Q: The target is chloroplastic FAD synthetase 1 (RIBF1) from Arabidopsis thaliana.

Target sequence: AEGLSPVAGGIVALGKFDALHIGHRELAIQAARIGTPYLLSFVGLAEVLGWKPRAPIVAKCDRKRVLSSWASYCGNIAPVEFEIEFASVRHLNPQQFVEKLSRELRVCGVVAGENYRFGYRASGDASELVRLCKDFGISAYIINSVMDKNQVSVNTEEEDSKSKERGQVSSTRVRHALAAGDVRYVTELLGRPHRVISRTRTQDLTSKRGRISLQTSSLLNLPPGNGVYKACSLIVGDKHPISCKVIVDTSNLYIETEEERFHNSDESQEFQLLGIEFG

Starting nanobody, numbered sequentially like the target: ELQLVESGGGLVQAGGSLTVSCAASGFTFSDYAMGWSRQAPGKERELVAAITYGGSTYYADTVKGRFTISRDNAKNTLYLQMNSLKPEDTAMYYCAAKPDYWGYDLSDDFDYWGQGTQVTVSG

A: The structures and the direction of every binding change are computed predictions, with no confirmation by measurement.

Q: What happens when the binder takes D to W at position 31 and S to H at position 107?

A: The result is a large predicted loss. D31 gives up its salt bridge to target R121, while S107 only grazes target N115 and Q168 to begin with. The variant cannot be placed reliably on the target, so neither mutation can be singled out. The starting sequence remains the working design.

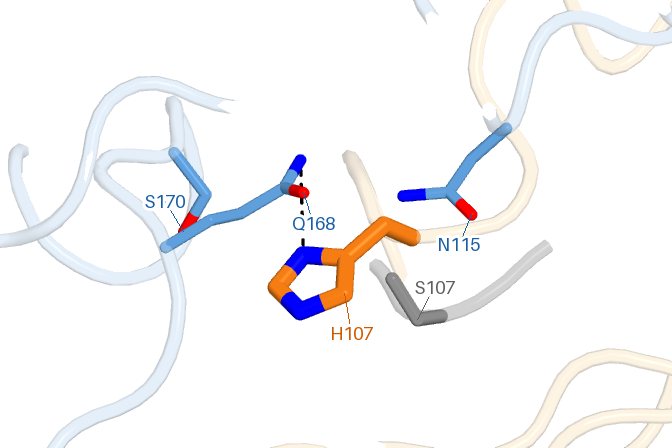
S to H at position 107 near target N115, Q168 and S170, with the old side chain gray, the new one orange and target residues blue. Dashes in these pictures mark polar contacts in a single prediction; only those that persist from model to model count as bonds in the text.

Q: What about Y to W at both positions 32 and 112?

A: Predicted binding is essentially unchanged, and neither is kept. W32 rests against target W51, which Y32 only brushes, but W112 loses the contact Y112 has with that same residue. The two effects may cancel.

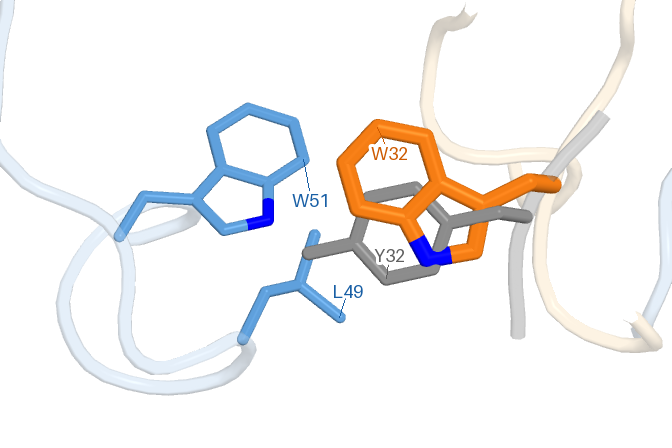
Y to W at position 32, with target L49 and W51.

Q: And D to S at position 100 with Y to E at position 104?

A: The prediction stays level, so the working design stands. S100 trades packing on target R121 for hydrogen bonds to the backbone of R121 and A122. E104 lies against target K16, giving up the tyrosine's backbone bond to target R117 and its packing on R117 and A122.

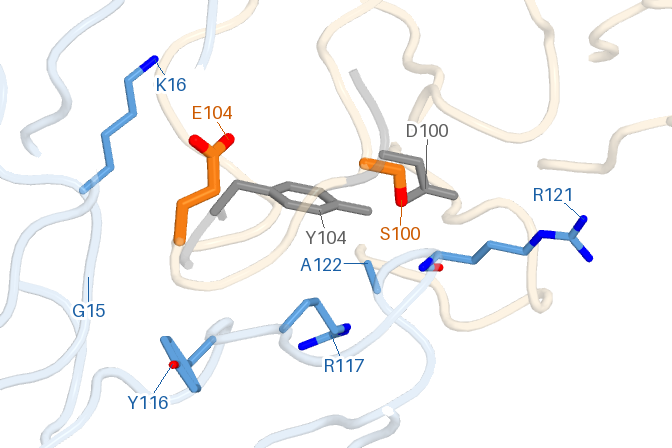
Y to E at position 104 and D to S at position 100, with target K16, R117, R121 and A122.

Q: How does Y to F at position 104 fare alone?

A: It is predicted to be neutral and is not adopted. The ring moves from target R117 and A122 to K16 and L45, keeping the backbone bond to R117, while binder W102 loses its bonds to the backbone of target V89 and R90. The hydroxyl appears dispensable.

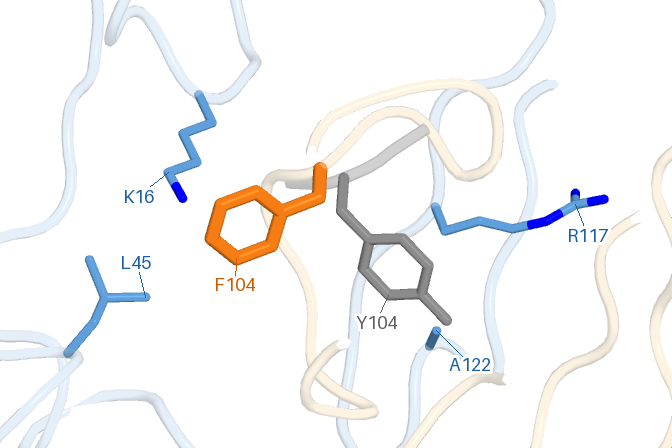
Y to F at position 104, with target K16, L45, R117 and A122.

Q: Suppose D to S at position 100 comes with G to S at position 103?

A: The pair is predicted to stabilize the complex and enters the working design. S103 replaces glycine's backbone bonds to target K16 and R117 with packing on target F42 and Y116 and a hydrogen bond to Y116. S100 leaves target R121, and binder T52 settles against target R117 and A122. Either serine could be responsible.

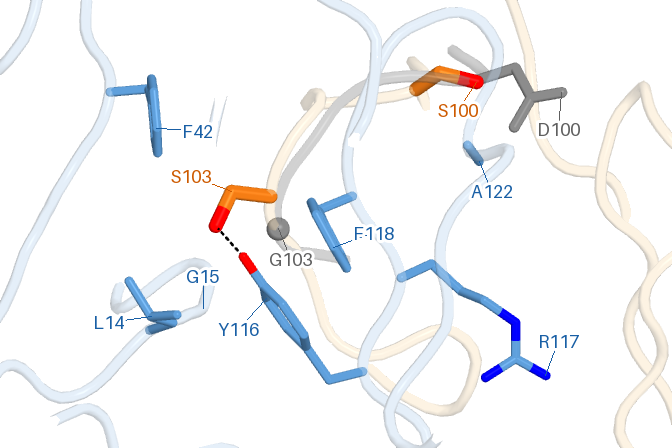
G to S at position 103 and D to S at position 100, with target F42, Y116, R117 and A122.

Q: What follows from S to G at position 103 and S to Y at position 107?

A: A predicted loss, so both are dropped. G103 recovers its earlier backbone bonds, but Y107 merely leans on target Q168, where serine hydrogen-bonds to target N115 and Q168. A bulky ring may fit poorly between these polar amides.

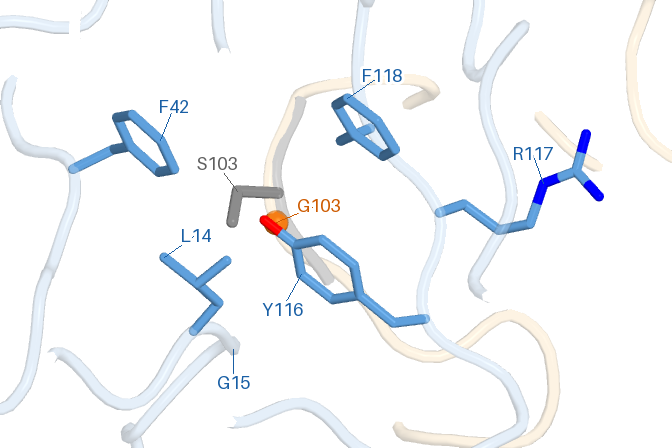
S to G at position 103, with target F42, Y116 and R117.

Q: Take Y to S at position 53, S to G at position 103, Y to F at position 104 and D to E at position 111. What then?

A: Together they bring a slight predicted gain and are carried forward. S53 bonds to the backbone of target R121 instead of packing on it, and binder T52 and G54 also gain bonds to that loop, perhaps because serine allows a closer approach. G103 gives up target F42 and Y116, while F104 reaches target G15, K16, F42 and L45. E111 forms a salt bridge with target R54 in place of a backbone bond.

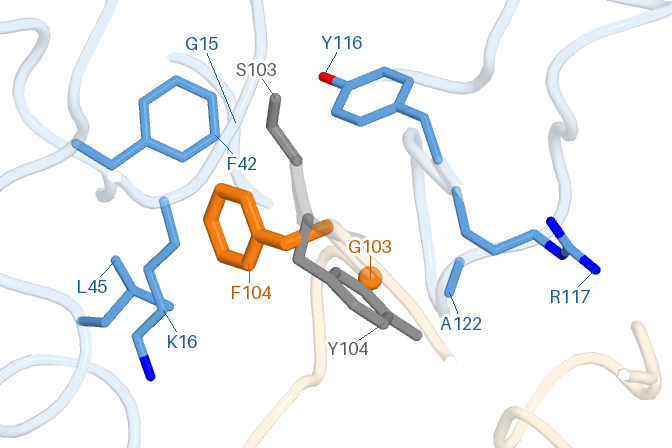
Y to F at position 104 and S to G at position 103, with target G15, K16, F42, L45 and Y116.

Q: How about Y to W at position 58 and D to E at position 108?

A: This variant is predicted to destabilize the complex and is set aside. W58 only skims target N115, where tyrosine sits snugly. E108 reaches target Q168 but loses aspartate's hydrogen bonds to target S170, S171 and T172, suggesting that the shorter acid fits better in this setting.

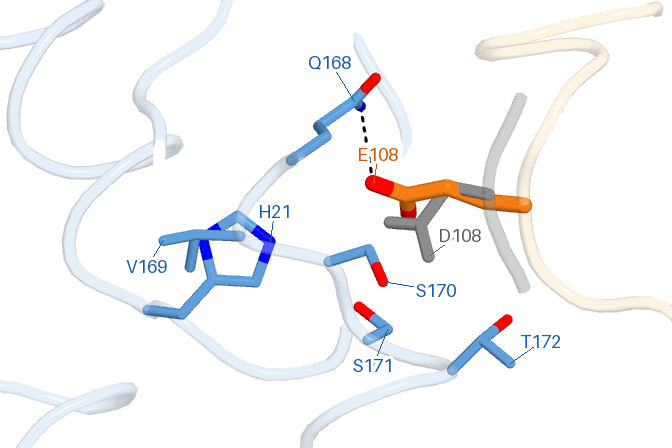
D to E at position 108, with target Q168, S170, S171 and T172.

Q: What do G to E at position 54 and E to D at position 111 do?

A: They cause a large predicted loss and are discarded. E54 presses on target R121 without glycine's backbone bond, and binder T52 and S56 lose bonds to target A122 and R117, respectively. D111 still pairs with target R54 and adds K16, so the disturbed CDR2 loop seems the likelier cause.

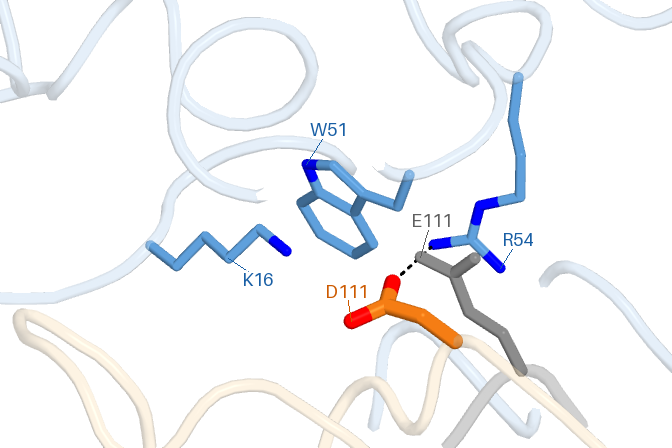
E to D at position 111, with target K16, W51 and R54.

Q: And S to T at position 100, again with E to D at position 111?

A: That is a predicted loss, leaving the working design as it is. T100 packs against target R121, but neighboring binder Y101 loses its backbone bonds to target R121 and A122. D111 retains the salt bridge to target R54 with less packing. The branched threonine may nudge its neighbor out of place.

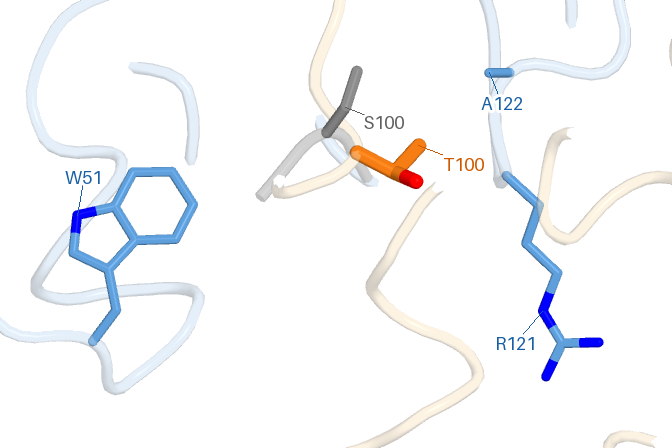
S to T at position 100, with target W51, R121 and A122.

Q: What is the effect of Y to Q at position 58?

A: On its own it is predicted to destabilize the complex greatly, so tyrosine stays. Glutamine hydrogen-bonds to target R117 but abandons the packing on target N115. Binder T57 loses its bond to R117, and binder Y101 comes away from target F86 and Y120. Tyrosine probably helps seat more than its own loop.

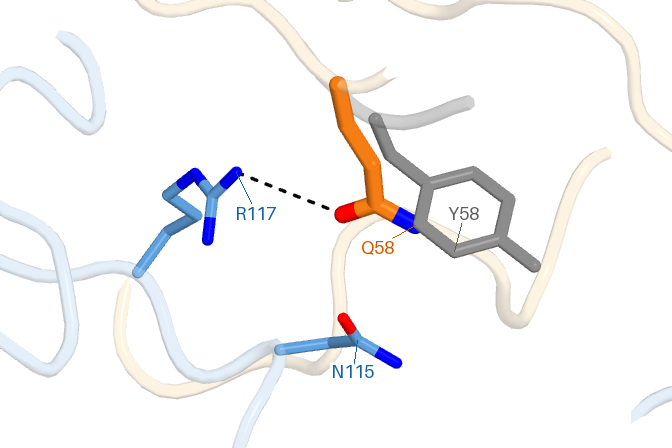
Y to Q at position 58, with target N115 and R117.

Q: What about D to Y at position 31 with L to I at position 106?

A: This gives a predicted gain, and both join the working design. I106 keeps the backbone bond to target N115 and the packing on target R117, and adds packing on N115. Y31, like aspartate, makes only glancing contact. The closer fit at 106 may help, though it is not isolated here.

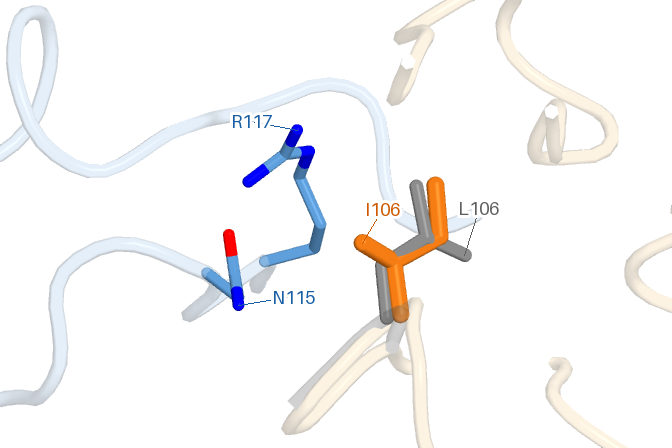
L to I at position 106, with target N115 and R117.

Q: Consider S to D at position 30, S to N at position 100, I to L at position 106, D to E at position 108 and E to D at position 111. How does that variant do?

A: It is predicted to stabilize the complex and becomes the working design. D30 gains a salt bridge to target R121, N100 a hydrogen bond to target K16, and D111 a bond to target T172 while still pairing with R54. These additions may outweigh L106's lost packing on target N115 and E108's lost bonds to target S171 and T172.

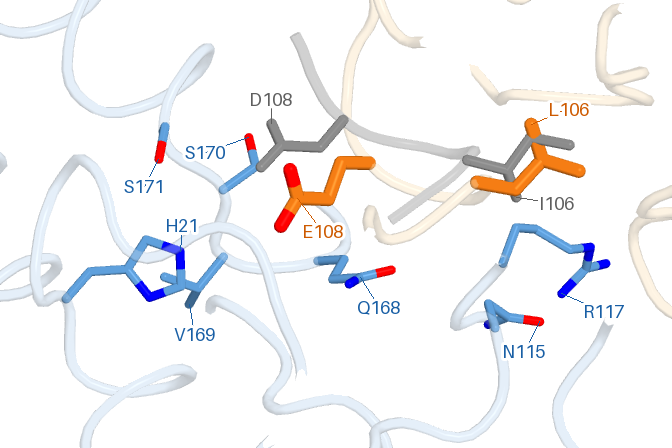
D to E at position 108 and I to L at position 106, with target N115, R117, S170 and S171.

Q: What comes of G to S at position 35, N to D at position 100 and S to T at position 107?

A: The predicted loss is large, and none is retained. D100 lacks asparagine's bond to target K16, and T107 lacks serine's bonds to target N115 and Q168. The binder shifts, and its D30 loses the salt bridge to target R121. Position 35 has no lasting target contact, so any effect there is presumably indirect.

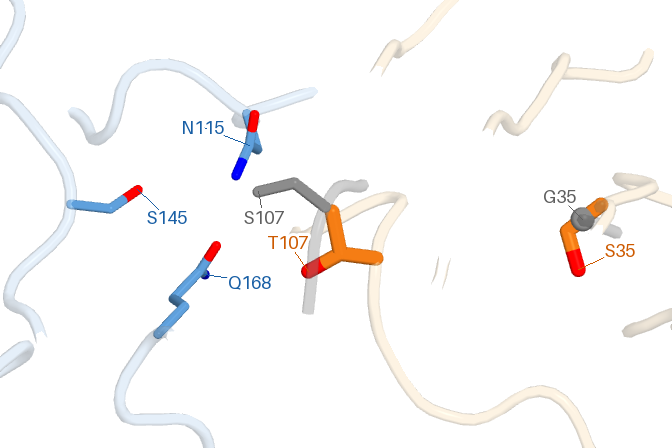
S to T at position 107 and G to S at position 35, with target N115, S145 and Q168.

Q: And G to S at position 35 with N to Y at position 100?

A: Another large predicted loss, so the working design holds. Y100 lies on target A122 instead of bonding to K16, and S35 stays clear of the target. This variant and the previous one share both S35 and the missing K16 bond, leaving the cause open.

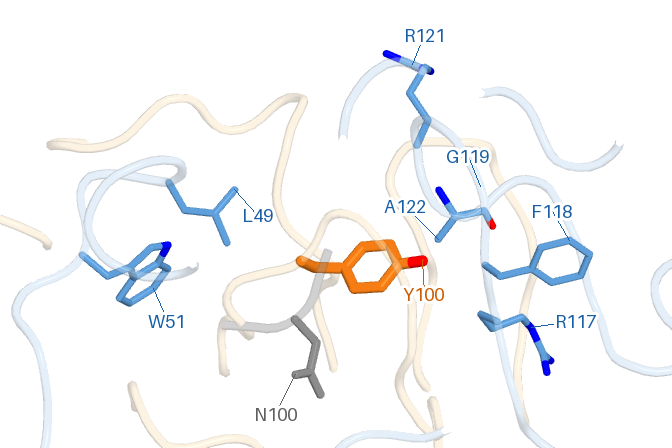
N to Y at position 100, with target W51, R121 and A122.

Q: How do K to R at position 98, N to S at position 100 and L to I at position 106 fare?

A: They are predicted to stabilize the complex slightly and are adopted. R98 loses lysine's bond to target T172, and S100 loses the bond to target K16, which therefore seems inessential. In return, I106 again packs on target N115, and the backbone of binder Y31 bonds to target W51.

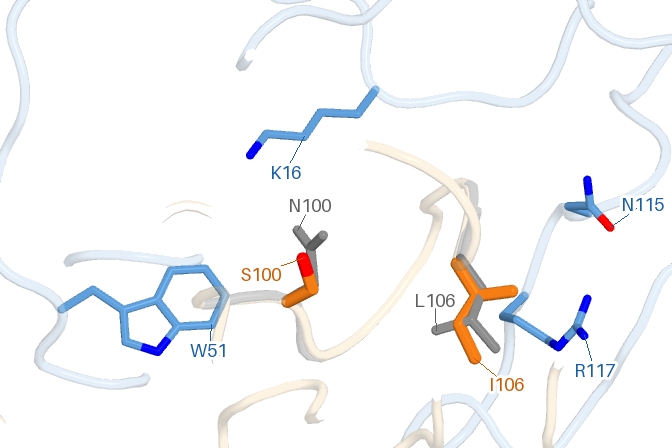
L to I at position 106 and N to S at position 100, with target K16, W51, N115 and R117.

Q: What about R to K at position 98, I to L at position 106 and S to T at position 107?

A: Predicted binding hardly moves, and the working design stays. Neither residue at 98 engages the target, and L106 loses the packing on target N115. Here T107 preserves serine's bonds to target N115 and Q168, so threonine looks tolerable.

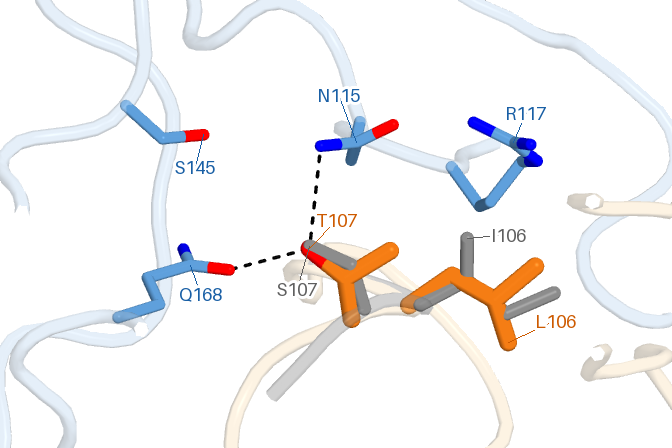
S to T at position 107 and I to L at position 106, with target N115, R117 and Q168.

Q: And T to S at position 62, R to K at position 98 and E to Q at position 108?

A: No appreciable change is predicted, and they are not kept. Positions 62 and 98 remain off the interface, while Q108 rests on target S170 as glutamate does, suggesting that this charge matters little. Binder D109 loses its links to target S170 and R173 without evident cost.

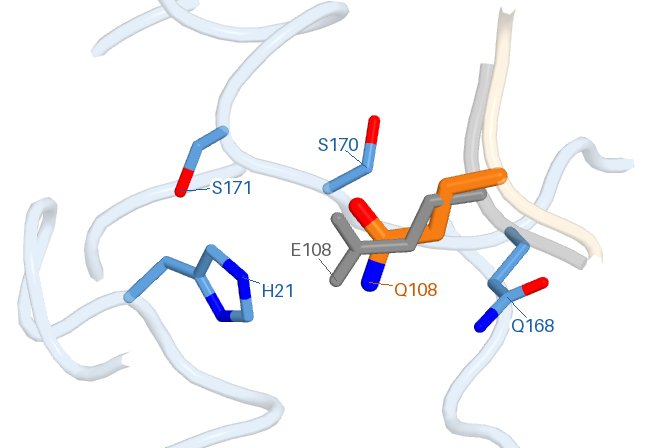
E to Q at position 108, with target H21, Q168, S170 and S171.

Q: What happens with G to S at position 35, R to K at position 98 and I to V at position 106?

A: There is a slight predicted loss, so the variant is passed over. The smaller V106 keeps the backbone bond to target N115 but no longer packs on it. Positions 35 and 98 have no stable target contacts to explain any contribution.

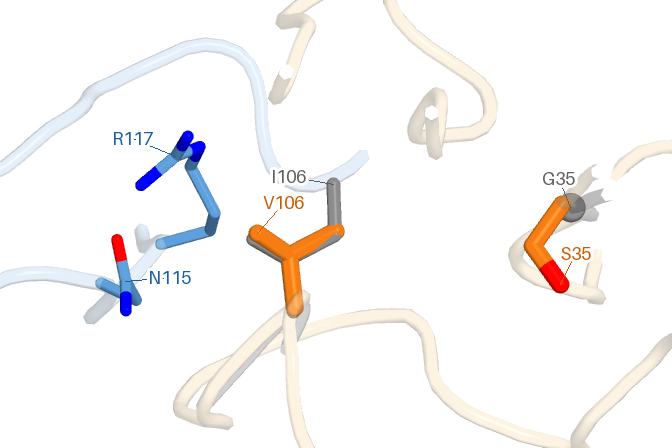
I to V at position 106 and G to S at position 35, with target N115 and R117.

Q: Which design comes out best overall?

A: The current working design, which shows a large predicted gain over the start and a confidently modelled interface. It differs from the start in carrying D30, Y31, S53, R98, S100, F104, I106 and E108.

Final sequence: ELQLVESGGGLVQAGGSLTVSCAASGFTFDYYAMGWSRQAPGKERELVAAITSGGSTYYADTVKGRFTISRDNAKNTLYLQMNSLKPEDTAMYYCAARPSYWGFDISEDFDYWGQGTQVTVSG

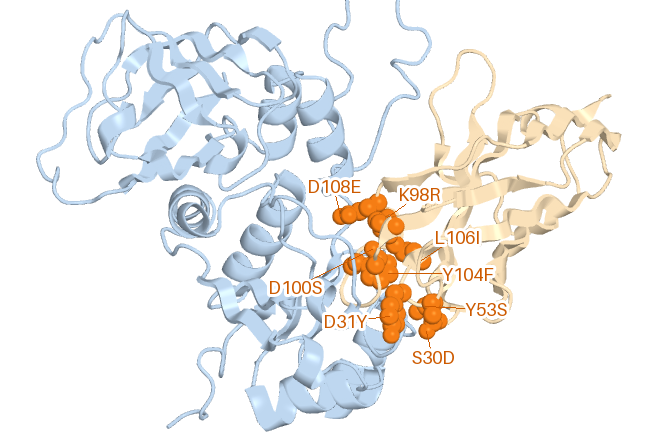
The whole final complex, with the target pale blue, the binder pale orange and side chains that differ from the start as orange spheres.

Q: What does this target want from a binder?

A: The predictions favor an aromatic CDR3 core. Binder W102 sits among target F42, F86, V89, L92 and F97, and binder Y101 against target L49, W51 and F86, although no variant tests either. Around target N115 they favor tyrosine at binder position 58, isoleucine or leucine at 106, and a small hydroxyl side chain at 107. Acids at binder positions 30 and 111 pair with target R121 and R54, while small residues at 53 and 54 appear to let CDR2 bond to the target's backbone. Serine or asparagine suits position 100.

The clearest thing to avoid in these predictions is glutamine at 58. Glutamate at 54, rings at 107, threonine or tyrosine at 100 and serine at 35 also accompany predicted losses, but always alongside other mutations.